# Side chains at the interface: a minibinder for a Lautropia protein

The target is the GST N-terminal domain-containing protein from Lautropia.

Target sequence: MKLYVSPTSPYGRICLARALLLGRNDLSLQMVDPWQNPPELEAINPLSQIPVLVLDDGKTAVPGTLPICLYLGGAMPPAAELSAISQTHALLEMLIQIVKLVRFKAPDTADHPLVARSVTALKRALAQVPAFDGNSQAWPDVMLAVVLLTVKLRRPEEFEAAARPDTKAAVEAFTATSLAKKTAPEALAATKATTVGEL

Starting binder sequence: STEEEKEEKNKKLVEKLSKMNLKEFKEFMYEKYGVNEDNKELEELYKEFKAKWDELSKSGKLTEDEYKVLYLLIQQFLGF

All structures and binding outcomes here are computed predictions, not measurements.

## 1. Candidate F80M

The first swap replaces F80, in the binder's terminal loop, with flexible methionine. The starting design has no reliably modelled position on the target, so F80 has no assignable partners. With F80M, the binder is predicted to hold the target less firmly. Its placement stays uncertain, so contacts cannot explain why. The start remains the parent sequence, the best design so far.

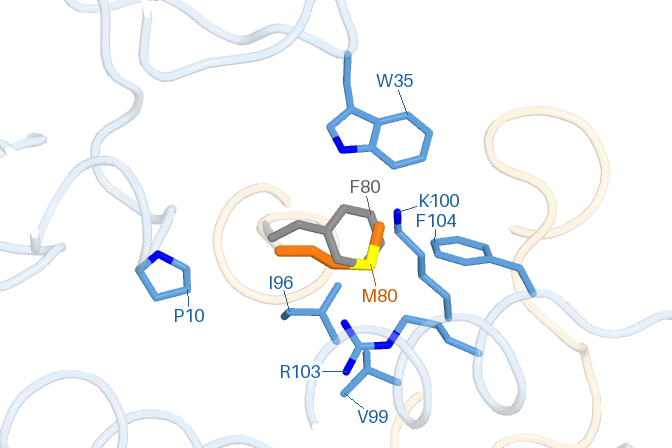
Binder swap F80M, with the old side chain gray, the new one orange, and target residues including I96, V99 and F104 blue. The close-ups each come from a single predicted structure, whose polar contacts are dashed; the discussion ignores those that don't recur across predictions.

## 2. Candidate K9L/Q75Y/Q76T/F80E

These swaps alter binder helix 1 (K9), helix 4 (Q75, Q76) and the terminal loop, all still without dependable contacts. Together they are predicted to weaken binding. No trustworthy arrangement emerges, no single swap can be blamed, and the parent sequence stays.

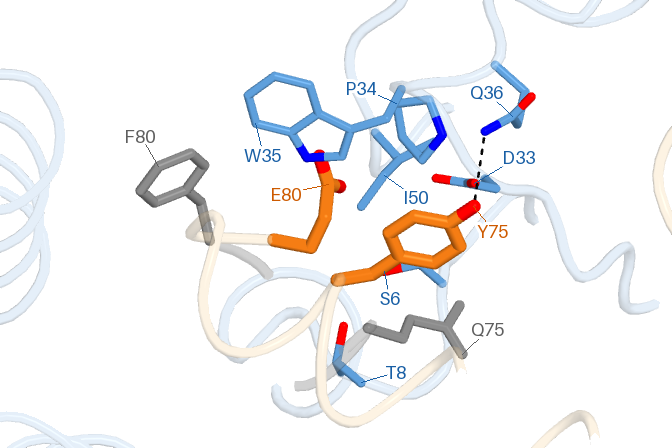
Binder swaps F80E and Q75Y, shown with target T8, D33, W35 and Q36.

## 3. Candidate N39D

Binder loop residue N39, also without a known partner, trades its amide for a carboxylate. The model says N39D greatly strengthens the interface. The binder now has a credible placement, in which D39 forms a salt bridge with target R103. Since the two side chains are nearly the same size, the added charge probably anchors the loop. N39D enters the parent sequence.

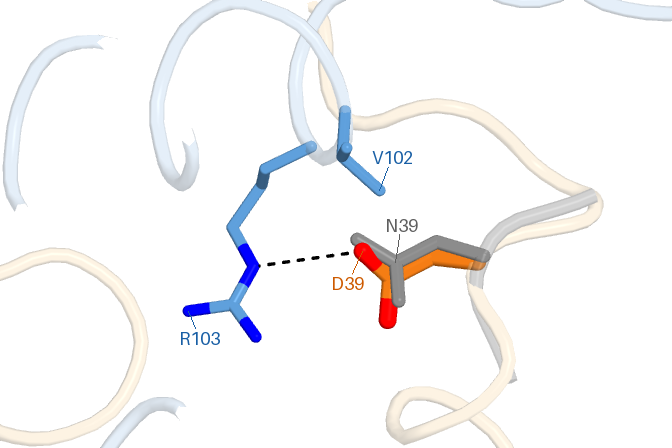
Binder swap N39D beside target V102 and R103.

## 4. Candidate Y33I

Y33, in binder helix 2, rests against target W35. With Y33I, the binder is expected to hold the target far less firmly. I33 still meets W35, but binder V35 loses its packing against target F104. A β-branched side chain may be a poor substitute for a flat ring, shifting the adjacent loop. Y33 stays.

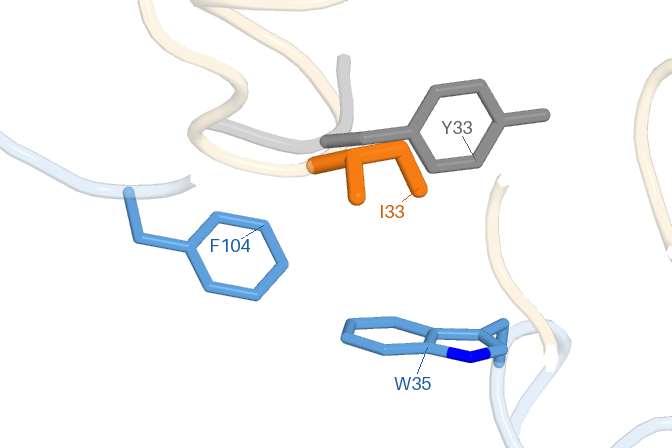
Binder swap Y33I with target W35 and F104.

## 5. Candidate E3K

This swap reverses the charge of E3, in binder helix 1, which makes no lasting contact with the target. E3K is predicted to leave binding about unchanged. Lysine finds no steady partner either, which likely explains the indifference. The parent sequence keeps E3.

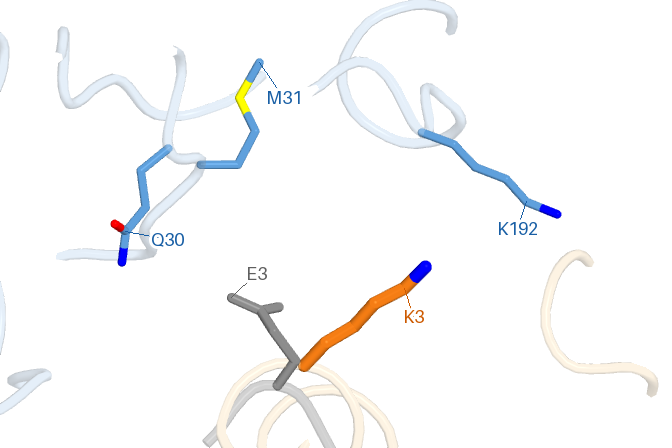
Binder swap E3K with target Q30, M31 and K192.

## 6. Candidate Y71E

Y71, in binder helix 4, hydrogen-bonds to target D33 and Q36. The model says Y71E weakens the interface. Both bonds disappear, and the new carboxylate sits near that of D33. Exchanging a hydrogen-bond donor for a repelling charge is the probable cost, and Y71 is retained.

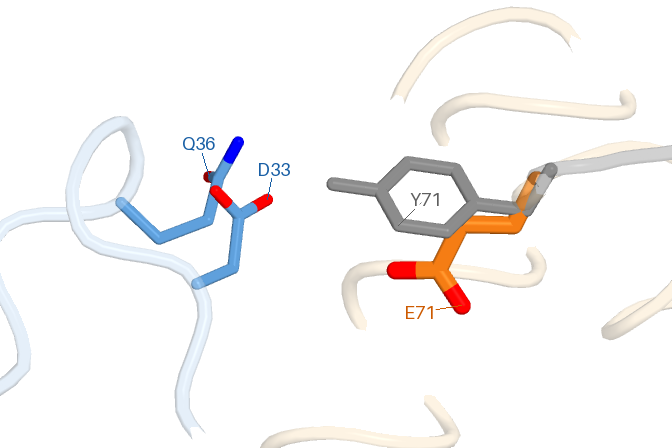
Binder swap Y71E beside target D33 and Q36.

## 7. Candidate L78Y

Further along binder helix 4, L78 lies against target W35 and shares a backbone hydrogen bond with it. With L78Y, the modelled binder holds the target more firmly.

Y78 preserves both interactions and adds packing and a hydrogen bond with target D33. Binder D39 gains packing on target R103, and binder Q75 on D33. A backbone bond to target T8 passes from Q75 to binder G79, which releases target R154. Tyrosine plausibly suits this spot by offering a ring to the tryptophan and a hydroxyl to the aspartate. L78Y is carried forward.

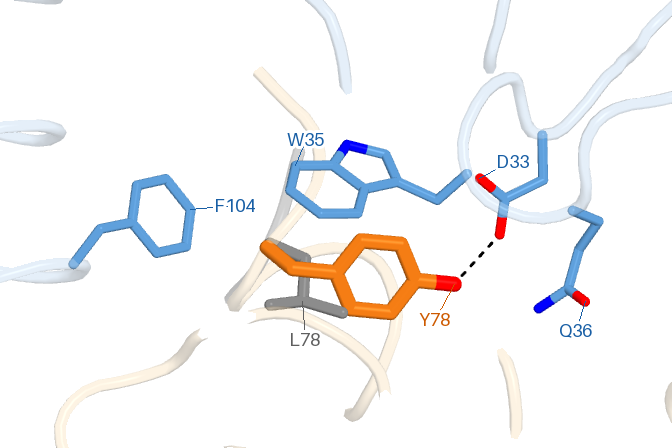
Binder swap L78Y among target D33, W35, Q36 and F104.

## 8. Candidate N36S

Binder loop residue N36 leans on target K105 and pairs with target R103 through a hydrogen bond between their backbones. N36S is predicted to strengthen binding. Serine keeps these contacts and adds a hydrogen bond to the K105 backbone, while binder D38 gains a salt bridge with K105. The shorter side chain may let the two loops fit together more closely. S36 joins the parent sequence.

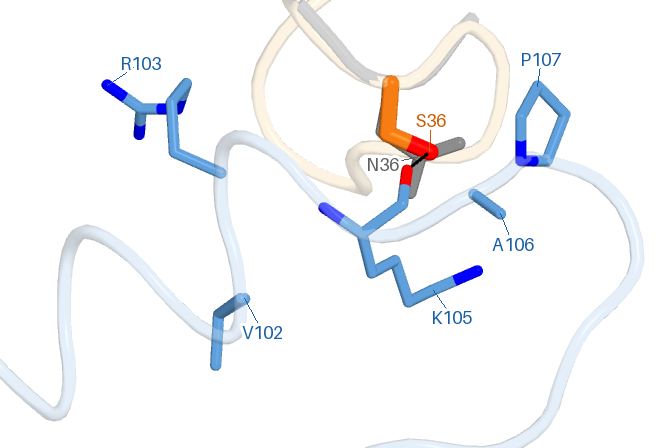
Binder swap N36S with target R103, K105 and P107.

## 9. Candidate T2S/K6N/Y33F/E37P

In binder helix 1, T2 grazes target E40 and K6 forms a salt bridge with it. Binder Y33 rests on target W35, and binder loop residue E37 only brushes target P107. The model says the four swaps strengthen the interface.

S2 now hydrogen-bonds to target Q30 and packs against E40, while N6 replaces the salt bridge with a hydrogen bond. F33 stays on W35, and P37 settles against P107. New packing also joins binder E3, Y78 and F80 to target Q30, F104 and R103, respectively. Proline may stiffen the loop while supplying a nonpolar surface, but the credit cannot be divided among the swaps. All four are carried forward.

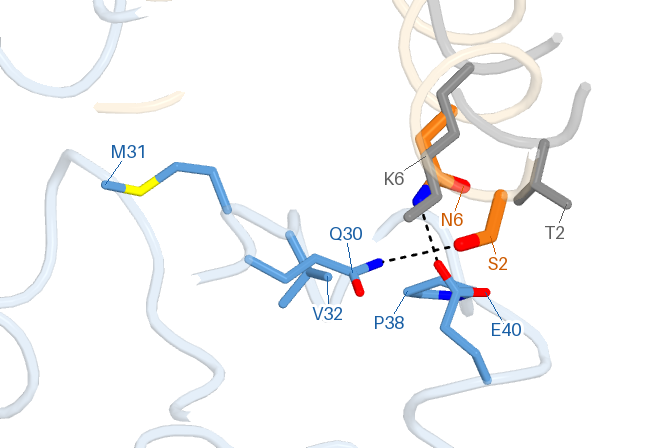
Binder swaps K6N and T2S near target Q30 and E40.

## 10. Candidate S2E/F33L/D38S/Q76R

Binder S2 contacts target Q30 and E40, and binder F33 meets target W35. Binder D38 pairs with target K105, touches P107 and bonds to the backbone of D108, despite their like charges. Binder Q76 lies on target T8 and makes a backbone hydrogen bond with target R154. The combined swaps are predicted to weaken binding sharply.

E2 now faces the like charge of E40, L33 scarcely reaches W35, and S38 gives up the salt bridge. Binder N6 and S36 also lose hydrogen bonds. These losses apparently outweigh a salt bridge from R76 to target E186 and new backbone bonds at binder Y78 and G79. The parent sequence stands.

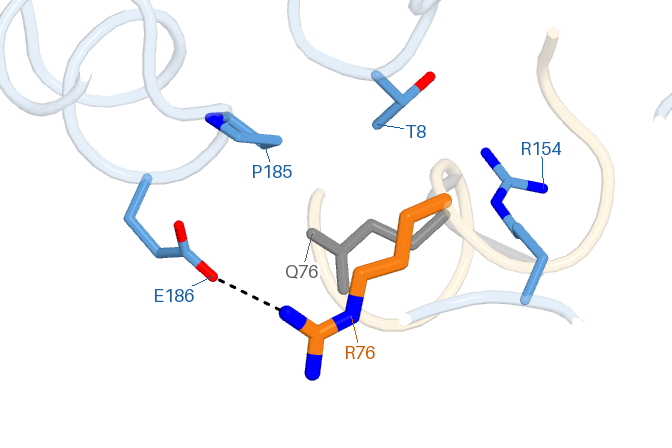
Binder swap Q76R with target T8, R154, P185 and E186.

## 11. Candidate V35A

Binder loop residue V35 nestles against target R103 and F104. With V35A, the binder is predicted to hold the target less firmly. Alanine hardly reaches either residue, and binder D39 and Y78 lose their packing on the same pair. Valine's extra methyl groups seem to fill space that also supports neighbouring contacts, and V35 stays.

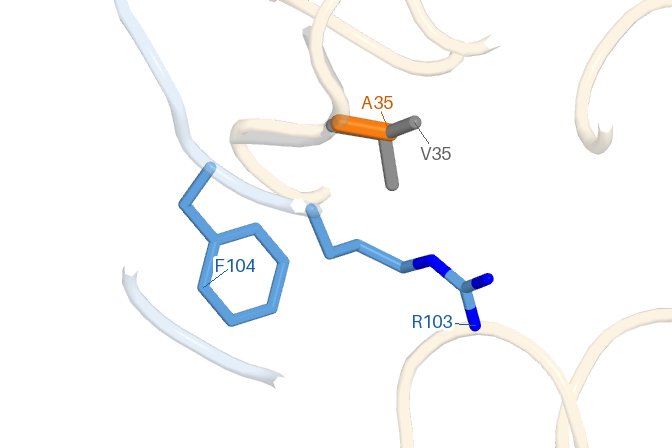
Binder swap V35A beside target R103 and F104.

## 12. Candidate D39N

Binder D39 both packs against target R103 and forms a salt bridge with it. The model says that restoring asparagine weakens the interface. N39 only skims target V102 and R103, and binder V35 and F80 lose their packing on R103. As in candidate 3, the charge pair appears to organize the contacts around this arginine. D39 is kept.

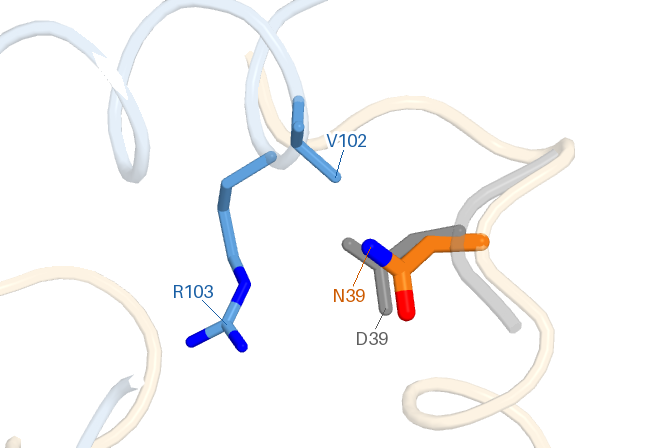
Binder swap D39N with target V102 and R103.

## 13. Candidate E3K/L13D/F33Y/F77Y

In the current parent sequence, E3 forms a salt bridge with target K2 and touches target Q30, while L13, also in helix 1, grazes target Q36. Binder F33 rests on target W35, and F77, in binder helix 4, engages target R103 through packing and a backbone bond. With these swaps, the binder is expected to hold the target much less firmly.

K3 has no steady partner, D13 hydrogen-bonds to Q36, and both tyrosines preserve the earlier contacts. Binder S2 gains a bond to target E40, but binder D39, Q75 and Y78 each lose packing. E3K, harmless earlier, now removes a salt bridge, and aspartate may disturb the fold where leucine sat. Neither explanation is isolated, and the set is dropped.

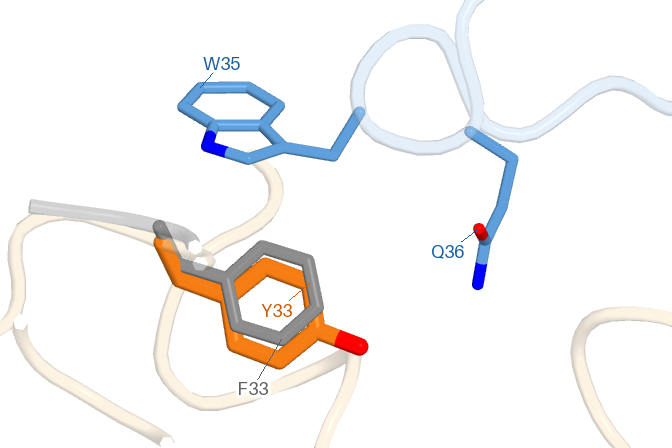
Binder swap F33Y near target W35 and Q36.

## 14. Candidate F33Q

Here the binder's F33 ring, lying against target W35, gives way to a polar amide. F33Q is predicted to weaken binding. Q33 still meets W35 and even adds a backbone hydrogen bond, while binder S2 loses its bond to target Q30. The local contacts do not explain the decline, though together with Y33I it suggests that W35 prefers an aromatic partner. F33 remains.

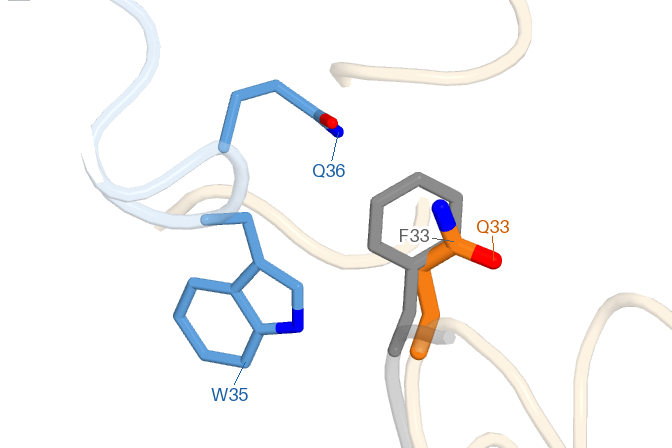
Binder swap F33Q with target W35 and Q36.

## 15. Candidate Y30V/G34F/L72I/F77D

Y30, in binder helix 2, sits against target P107, and binder loop residue G34 lightly touches target W35, R103 and F104. In binder helix 4, L72 covers target P185, E186 and A189, while F77 engages R103. The model says these swaps severely weaken the interface.

The binder can no longer be placed reliably, so new contacts are unknown. Removing two rings, crowding a glycine site or putting a β-branched residue in helix 4 could each contribute. None of the swaps is kept.

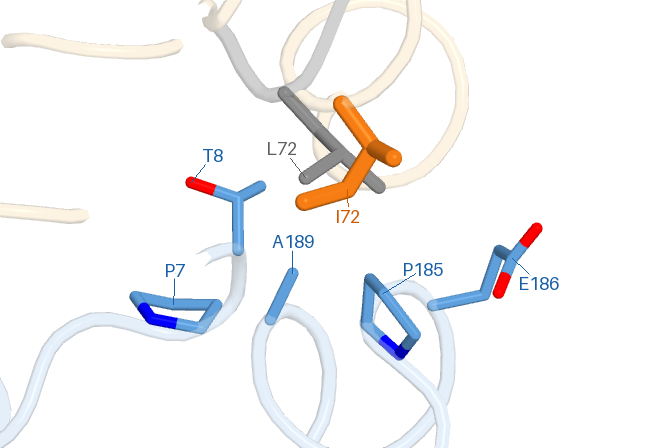
Binder swap L72I near target P185, E186 and A189.

## 16. Candidate D38E

Binder D38 forms a salt bridge with target K105, lies against target P107 and bonds to the backbone of the like-charged target D108. With D38E, the modelled binder holds the target about as firmly. Glutamate reproduces all these contacts, suggesting that the site tolerates an extra methylene when the charge is preserved. The parent sequence keeps D38.

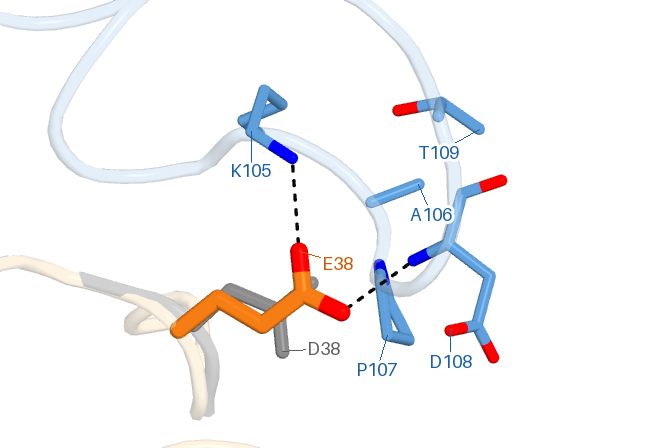
Binder swap D38E alongside target K105, P107 and D108.

## What this target wants from a binder

The best design overall is candidate 9, carrying T2S/K6N/Y33F/N36S/E37P/N39D/L78Y. It is predicted to bind far better than the start, with a confidently modelled interface.

Final binder sequence: SSEEENEEKNKKLVEKLSKMNLKEFKEFMYEKFGVSPDDKELEELYKEFKAKWDELSKSGKLTEDEYKVLYLLIQQFYGF

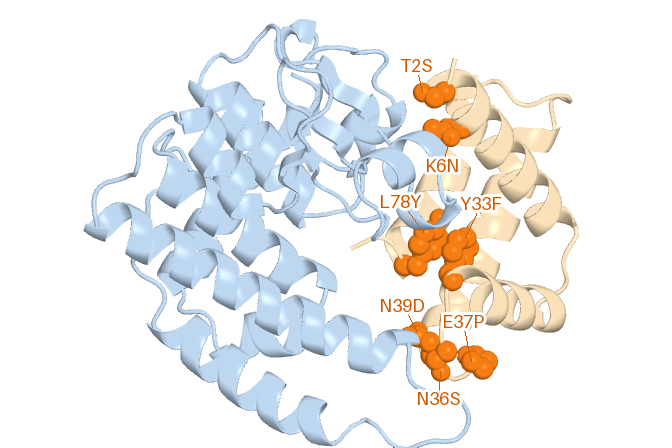
The final complex, with the target pale blue, the binder pale orange, and side chains that differ from the start as orange spheres.

The predictions favor a binder loop fitted closely to target R103 through D108. It needs a negative charge at binder position 39 for R103, valine's bulk at 35 against R103 and F104, and a small hydrogen-bonding serine at 36. Either acidic residue serves at 38, opposite target K105.

Around target D33 and W35, they favor an aromatic ring at binder position 33 and tyrosines at 71 and 78, whose hydroxyls can donate bonds to the aspartate. Binder Y30, L72, F77 and F80 supply further nonpolar packing, though only F80 is changed on its own. Binder S2, N6 and P37 are supported only as a group with F33.

The predictions argue against neutralizing binder D39, shrinking V35, removing the ring at 33 or placing an acid at 71 beside target D33. They also caution against judging a swap by one new bond, since contacts elsewhere may be lost along with it.